Engineer: How does a helical binder grip a site where greasy side chains lie on open strands, with charged groups and loop backbone around them? The target is the thiamine biosynthesis protein ThiS from Polyangiaceae, and the binder is a 91-residue miniprotein.

Target sequence: MVVIELYGVARLRAGHDHVEVEASSLGEAIQALGARCPALSPHVVEGPRLSPSYLVAVNGRHLTADPDTPLAEGDVVVLLSADAGG

Starting binder: NLFEREALRVLKEAERYLERREGEGSEAVAKNLATVRLIIRKIESGKLSDSFINMLLQGFYVMFYDDMIGEDEEAREILRRIREARKLYAQ

In silico complex, binder last:
């Protein structure tokens, strides 16, 4: 299981502080997040992709939006949301 | 670059606040501290556009706000200073 931590608009739209999903890549995790929380599409997620104004911090070690990023059991994915336009 | 310099300054202020609280055992403090350190390292290690720096600063702001706005006046002051730093972003 991978834990996705939600903040701001994503937290409000999803109605949850976090979601646990089975995934071996970021793309799989994002797709599963969208399936569990349909209200996040298309503003936050669309299929395996994050909206351009989002990226994740994985285990506090690296920042990425690449759907091919590998994930392992117990990984913590912090979803960082930014408003590029204002 | 002024915006980059101010963004780093306020992020490091948040880092110091969180470091002082690290021994409390708070999961929110630990997560915010790890995240702000990662963002500081990213800004310091690369030639990032102001747009990307603003994305990182704004992402941290939202996380810190959600976890810390109710904590104390220092947390609220840090939030105010991040907002002021973002005013330097020209887009």

Analyst: It has to cover nonpolar surface while leaving buried polar groups with partners. The binder's second and third helices face that surface, which includes the target's L55, A57, L63, V78 and L80, with E5, Y7 and R11 nearby. All structures and binding effects here are predicted rather than measured.

Engineer: With the starting binder as the parent sequence, what does L56K+G59S+D66H do?

Analyst: Binder L56 rests on target L55 and L63, and G59 makes a backbone hydrogen bond with target S81. D66 touches the target's Y7, hydrogen-bonds to its G8 backbone and pairs with its R11. The variant is predicted to be severely damaging, with no reliable binding pose. Putting charge beside leucines or losing the salt bridge could explain it, but the swaps cannot be separated.

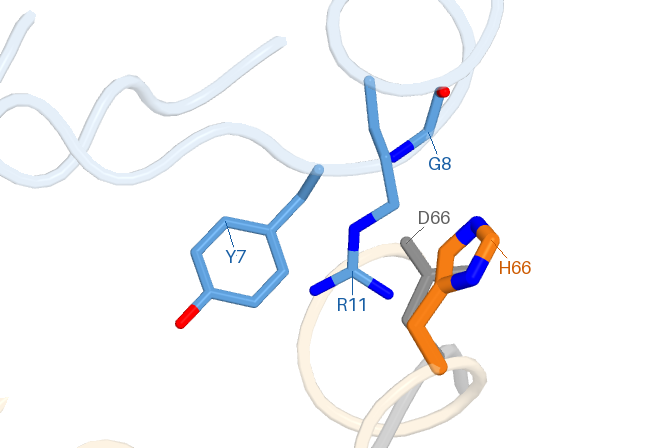
D66H, laid onto the parent's pose near target Y7, G8 and R11, with the old side chain gray, the new one orange and target residues blue. Each close-up shows one of several predicted models, with close polar atoms joined by dashes; the text goes by what most predictions agree on, which may be fewer bonds.

Engineer: Binder K31 forms a salt bridge with target E5. What about K31R?

Analyst: That swap is predicted to be advantageous, and it joins the parent sequence. Arginine keeps the bridge and adds a hydrogen bond to target Y7, probably because its broad guanidinium group can serve both partners. Binder D67 also gains a hydrogen bond to Y7, and binder M55 meets target Y54.

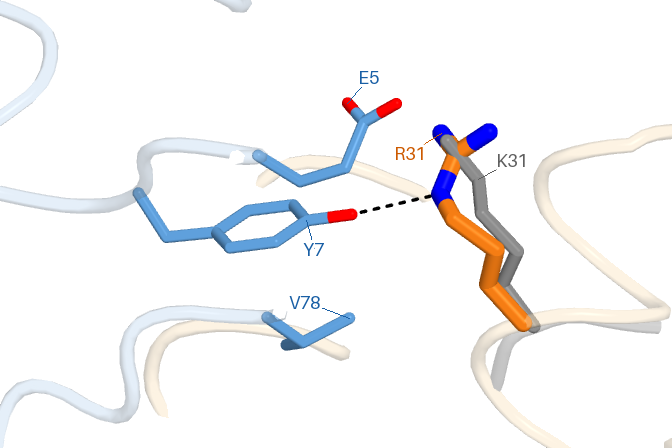
K31R with target E5, Y7 and V78.

Engineer: And L38Q, where the binder's leucine lies against target A57, G60, R61, H62 and L63?

Analyst: It is predicted to be highly damaging, and no convincing complex forms. Leucine probably fits this patch in both shape and greasiness, whereas an amide would shed water with little in return.

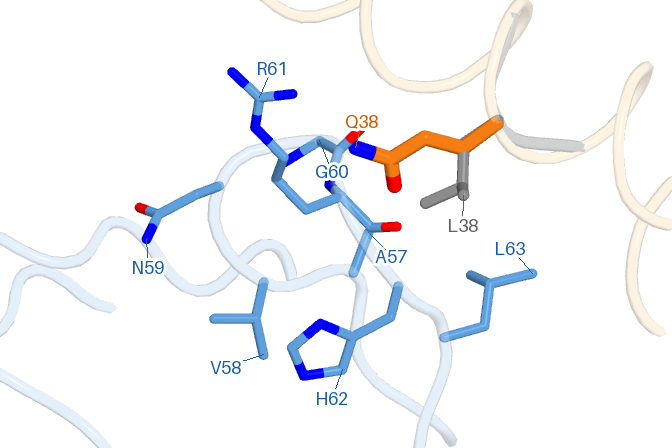
L38Q, overlaid on the parent's pose, with target A57, G60, R61, H62 and L63.

Engineer: Next is T35V+N54W+A90F. What do those binder residues touch?

Analyst: T35 sits on target L80, while N54 and A90 have no lasting contact. Together the swaps are predicted to be advantageous, and all are carried forward. V35 reaches target V78 as well as L80, W54 grazes target A82, and F90 still makes no steady contact. Trading a hydroxyl for a methyl plausibly suits the nonpolar strand, though no swap can be credited individually.

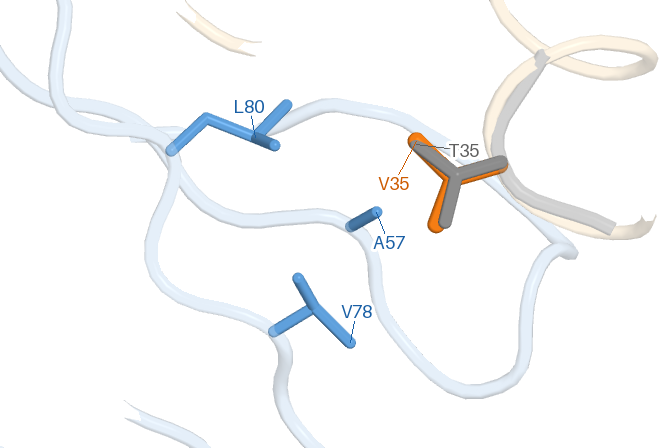
T35V with target A57, V78 and L80.

Engineer: How does M63W+D66H+D67Y fare?

Analyst: Binder M63 lies against target Y7 and V78. Both aspartates touch Y7, with D66 hydrogen-bonded to the target's G8 backbone and D67 to Y7 itself. The combination is predicted to be severely damaging and yields no dependable pose. So many new rings may crowd the tyrosine and disrupt the polar bonds around it.

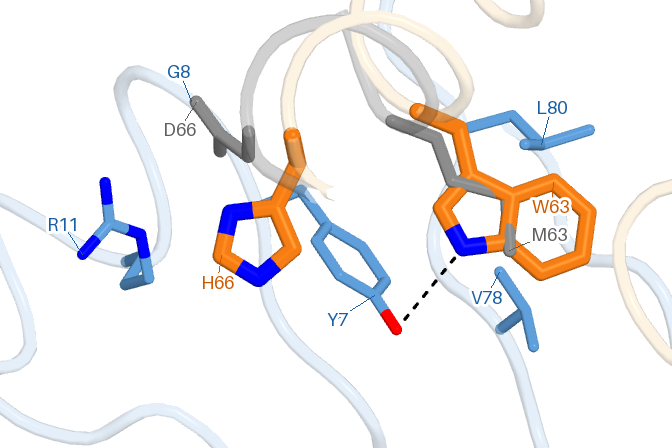
M63W and D66H with target Y7, G8, R11 and V78.

Engineer: R31Q+D66N+D67E keeps everything polar. The binder's R31 holds target E5 and Y7, and its aspartates engage target Y7 and G8. What happens?

Analyst: This too is predicted to be very damaging, leaving the placement uncertain. Glutamine cannot form the salt bridge, asparagine drops a charge and glutamate adds length. Exact charge and reach may matter here, though the responsible swap is unknown.

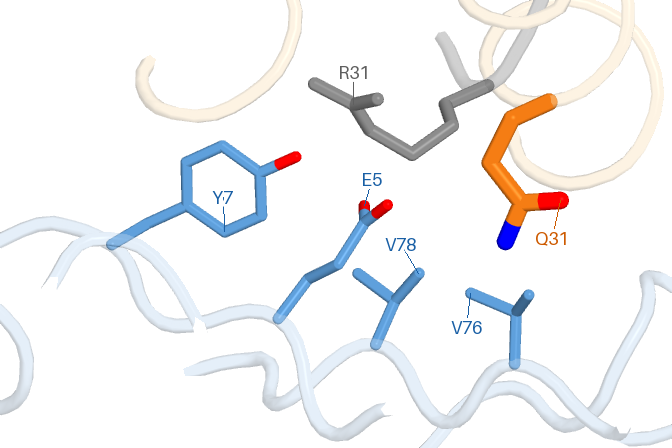
R31Q with target E5, Y7 and V78.

Engineer: What about R86E? That arginine, on the binder's fourth helix, only brushes target G86.

Analyst: The swap is predicted to be damaging, and glutamate makes no steady contact with the target. Losing so faint a touch hardly explains the result.

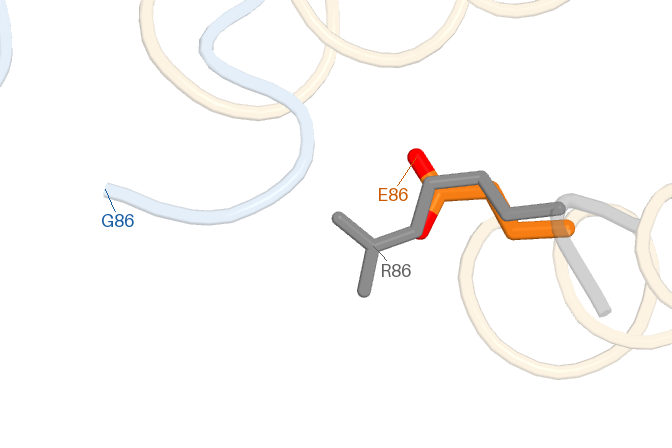
Binder R86E with target G86.

Engineer: And R86Y, replacing the same lightly touching arginine?

Analyst: Again the change is predicted to be damaging, with no persistent contact from tyrosine. Both replacements remove a positive charge, which might matter to the binder's fold or its electrostatics, but that is conjecture.

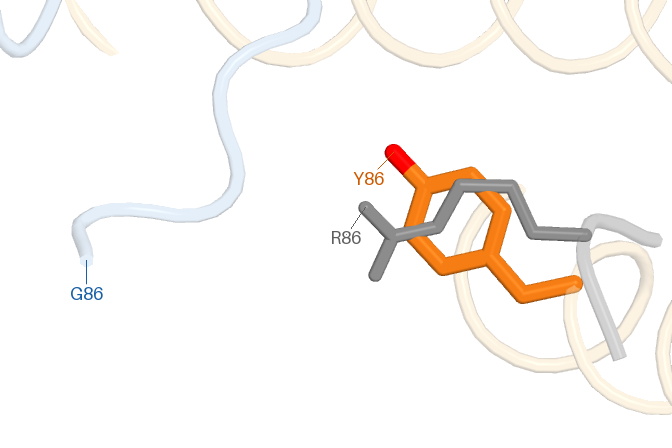
Binder R86Y with target G86.

Engineer: In the parent sequence, binder L56 now leans on target L55. What does L56A do?

Analyst: Shortening it is predicted to be advantageous, so the parent sequence takes it on. Alanine only skims target L55 and L63, but binder V35 gains target A57, and binder I39 and F52 both gain target L63. The smaller side chain probably lets its neighbors settle onto the surface.

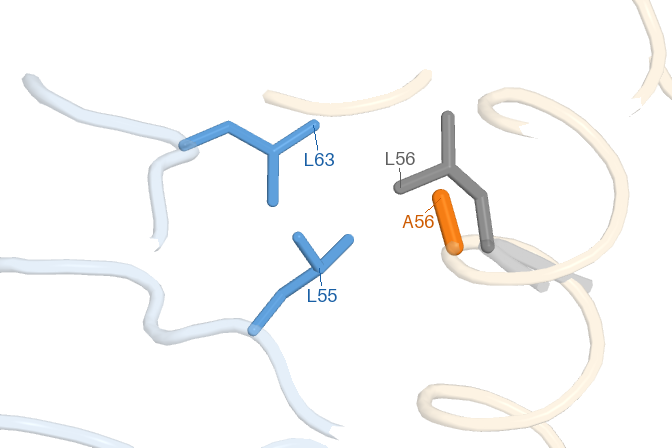
L56A with target L55 and L63.

Engineer: What is the result for R31F+Q58G+M63Y?

Analyst: On the target, R31 engages E5 and Y7, Q58 touches A82, and M63 covers Y7 and V78. The set is predicted to be strongly damaging, with no trustworthy pose. Phenylalanine cannot replace arginine's polar bonds, glycine tends to weaken helices and tyrosine may fit poorly, so several causes are possible.

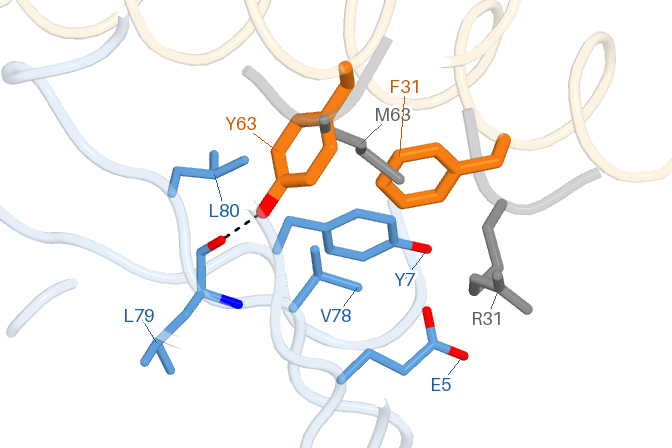
M63Y and R31F with target E5, Y7, V78 and L80.

Engineer: And R31Y+L38D+D66T?

Analyst: Binder R31 and D66 form salt bridges with target E5 and R11, respectively, and both touch Y7. Between them, binder L38 covers target A57, G60, R61 and L63. The variant is predicted to be severely damaging, and no clear binding mode emerges. It removes those bridges and puts charge on a largely nonpolar patch, either of which might suffice.

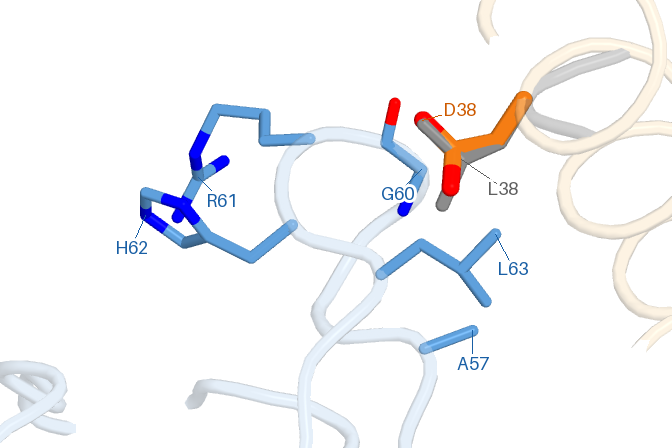
L38D, laid onto the parent's pose, with target A57, G60, R61 and L63.

Engineer: L38F stays hydrophobic where leucine meets target A57, G60, R61 and L63. How does it compare?

Analyst: It is predicted to be highly damaging. The ring touches target G60, R61, H62 and L63 but misses A57. Binder V35 loses target A57 and L80, and binder I39 loses target L63. The ring seems to prop the helix away. Together with the glutamine result, this suggests the position needs leucine's shape as well as its nonpolar character.

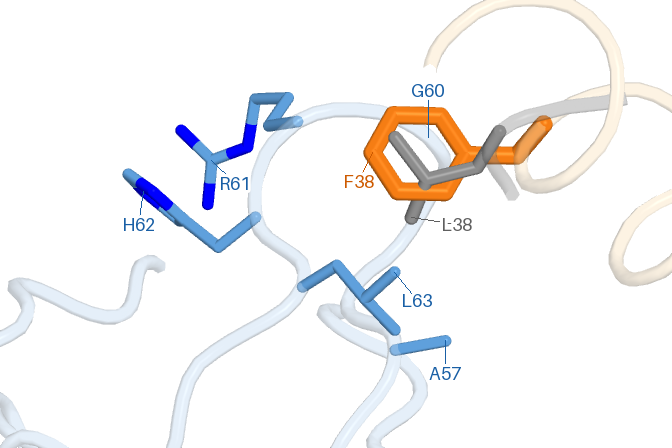
L38F with target A57, G60, R61, H62 and L63.

Engineer: What about L38Q+K42W+M63W?

Analyst: Binder L38 occupies that same patch, K42 lies along target L63, and M63 contacts target Y7 and V78. These swaps are predicted to be very damaging, with no credible pose. L38Q had that effect alone on an earlier parent sequence, so little can be learned about either tryptophan.

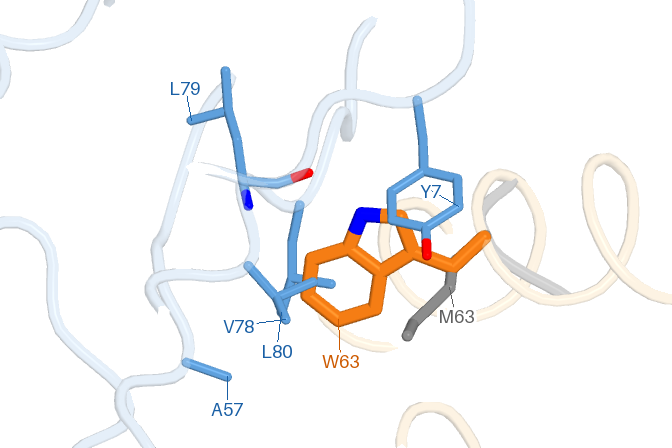
M63W, overlaid on the parent's pose, with target Y7, V78 and L80.

Engineer: A34M+Q58F+M63F changes an alanine that grazes target G60, a glutamine on target A82 and the methionine on target Y7 and V78. What follows?

Analyst: The trio is predicted to be strongly damaging, and the binder finds no settled position. The added bulk may exceed the room available. Every aromatic swap at binder position 63 so far accompanies a large setback, but always alongside other changes.

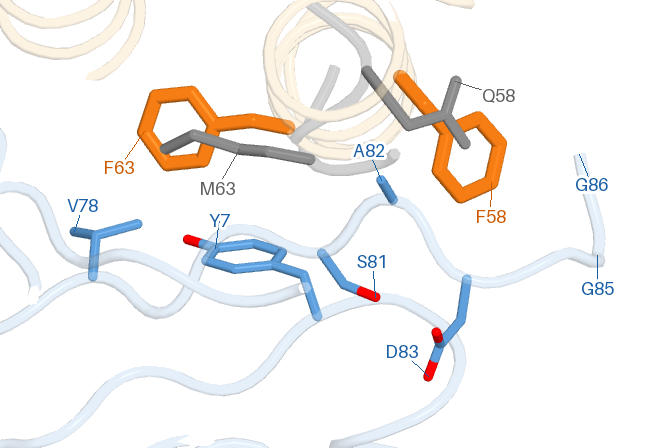
Q58F and M63F with target Y7, V78, A82 and D83.

Engineer: And Q58W alone, replacing that contact with target A82?

Analyst: It is predicted to be severely damaging. Yet tryptophan still touches A82 and adds a hydrogen bond to the target's D83 backbone, while binder M63 gains target L80. The contacts do not explain the decline, a reminder that extra contacts need not improve a design.

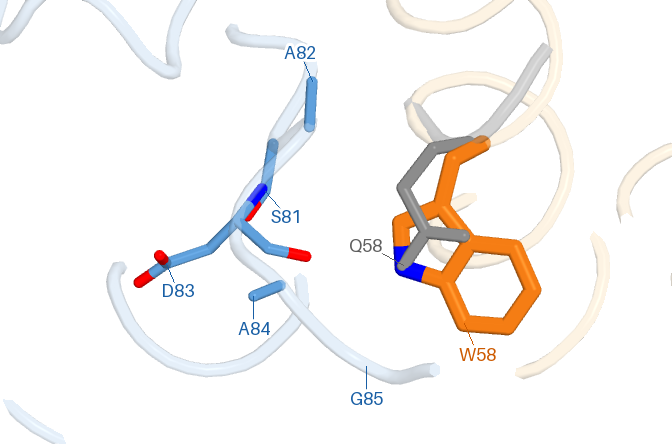
Q58W with target S81, A82, D83 and A84.

Engineer: What does R31K+L38A+M55F do?

Analyst: Binder R31 bonds to target E5 and Y7, L38 fills the patch by target A57 and L63, and M55 spans target S53, L55 and A82. The variant is predicted to be highly damaging and lacks a reliable pose. Lysine undoes an earlier gain, alanine probably leaves a hollow and phenylalanine is less adaptable than methionine. Their shares are unknown.

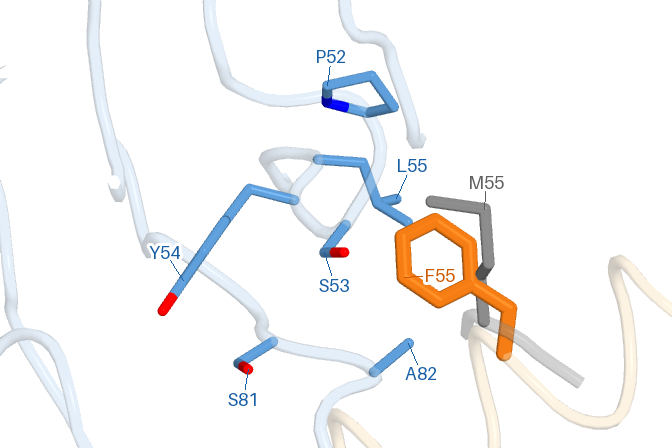
M55F with target S53, Y54, L55 and A82.

Engineer: How about M55Q, at that same spot on target S53, L55 and A82?

Analyst: This swap is predicted to be damaging, though less drastically. Glutamine hydrogen-bonds to the backbone of target P52 and S53 and still touches S53 and L55, but loses A82. Binder Q58 gains a hydrogen bond to the A82 backbone, and binder V62 reaches target A84. The new bonds may not repay the cost of stripping water from an amide and losing methionine's nonpolar packing.

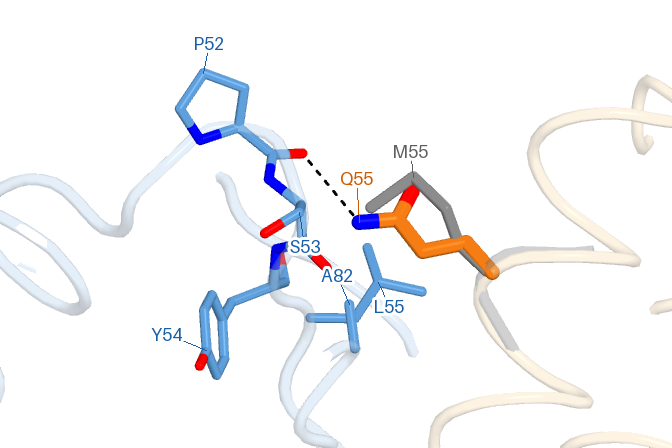
M55Q with target P52, S53, L55 and A82.

Engineer: And V35T+F52M+A56L? Binder V35 sits on target A57, V78 and L80, F52 rests on target L55 and L63, and A56 skims those leucines.

Analyst: The prediction is that this is very damaging, with no convincing pose. It restores the starting threonine and leucine while removing a ring, which plausibly undoes the close nonpolar fit, although no swap is isolated.

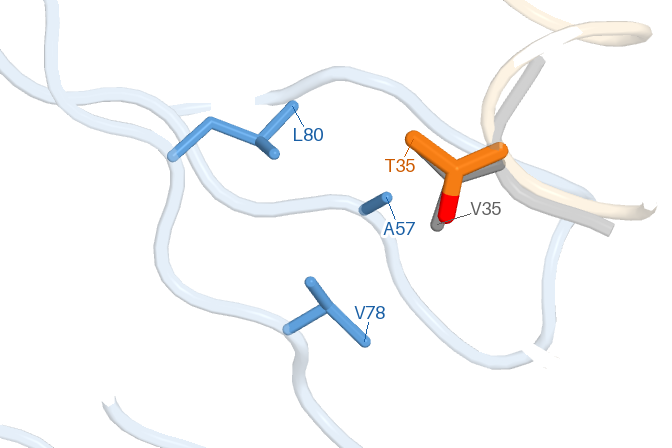
V35T with target A57, V78 and L80.

Engineer: Which design comes out best overall?

Analyst: The parent sequence carrying K31R+T35V+N54W+L56A+A90F. It is predicted to be far better than the start, with a confidently modelled interface.

Final binder: NLFEREALRVLKEAERYLERREGEGSEAVARNLAVVRLIIRKIESGKLSDSFIWMALQGFYVMFYDDMIGEDEEAREILRRIREARKLYFQ

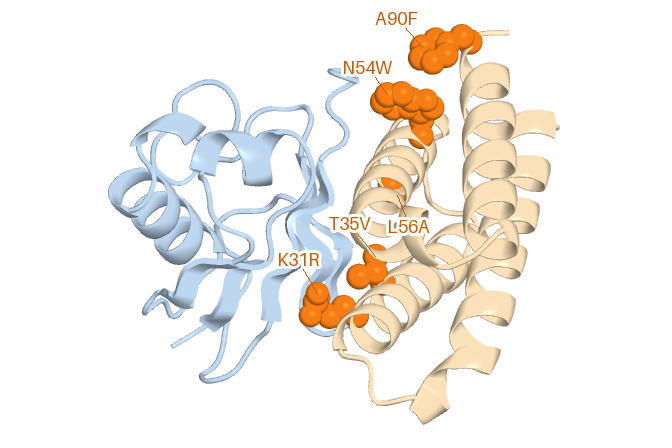
The final complex, with the target pale blue, the binder pale orange and side chains that differ from the start as orange spheres.

Engineer: So what does this target want from a binder?

Analyst: The predictions favor a closely fitted nonpolar center. That means leucine at binder position 38, with V35 over target A57, V78 and L80, and a small residue at 56 that appears to let I39 and F52 reach target L63. Methionine is preferred over glutamine at 55, against target S53, L55 and A82. The binder's V62 and M63 cover target Y7, although their individual importance is untested.

Around that center, the predictions favor arginine at 31 for target E5 and Y7. The best design also keeps D66 for the target's G8 backbone and R11, and D67 for Y7, while binder R41 hydrogen-bonds to the target's G60 backbone and K42 lies on its L63.

They argue against glutamine or phenylalanine at binder position 38, tryptophan at 58, and glutamate or tyrosine at 86. Rings at 63 and replacements for the aspartates are suspect, but only on evidence from combined swaps.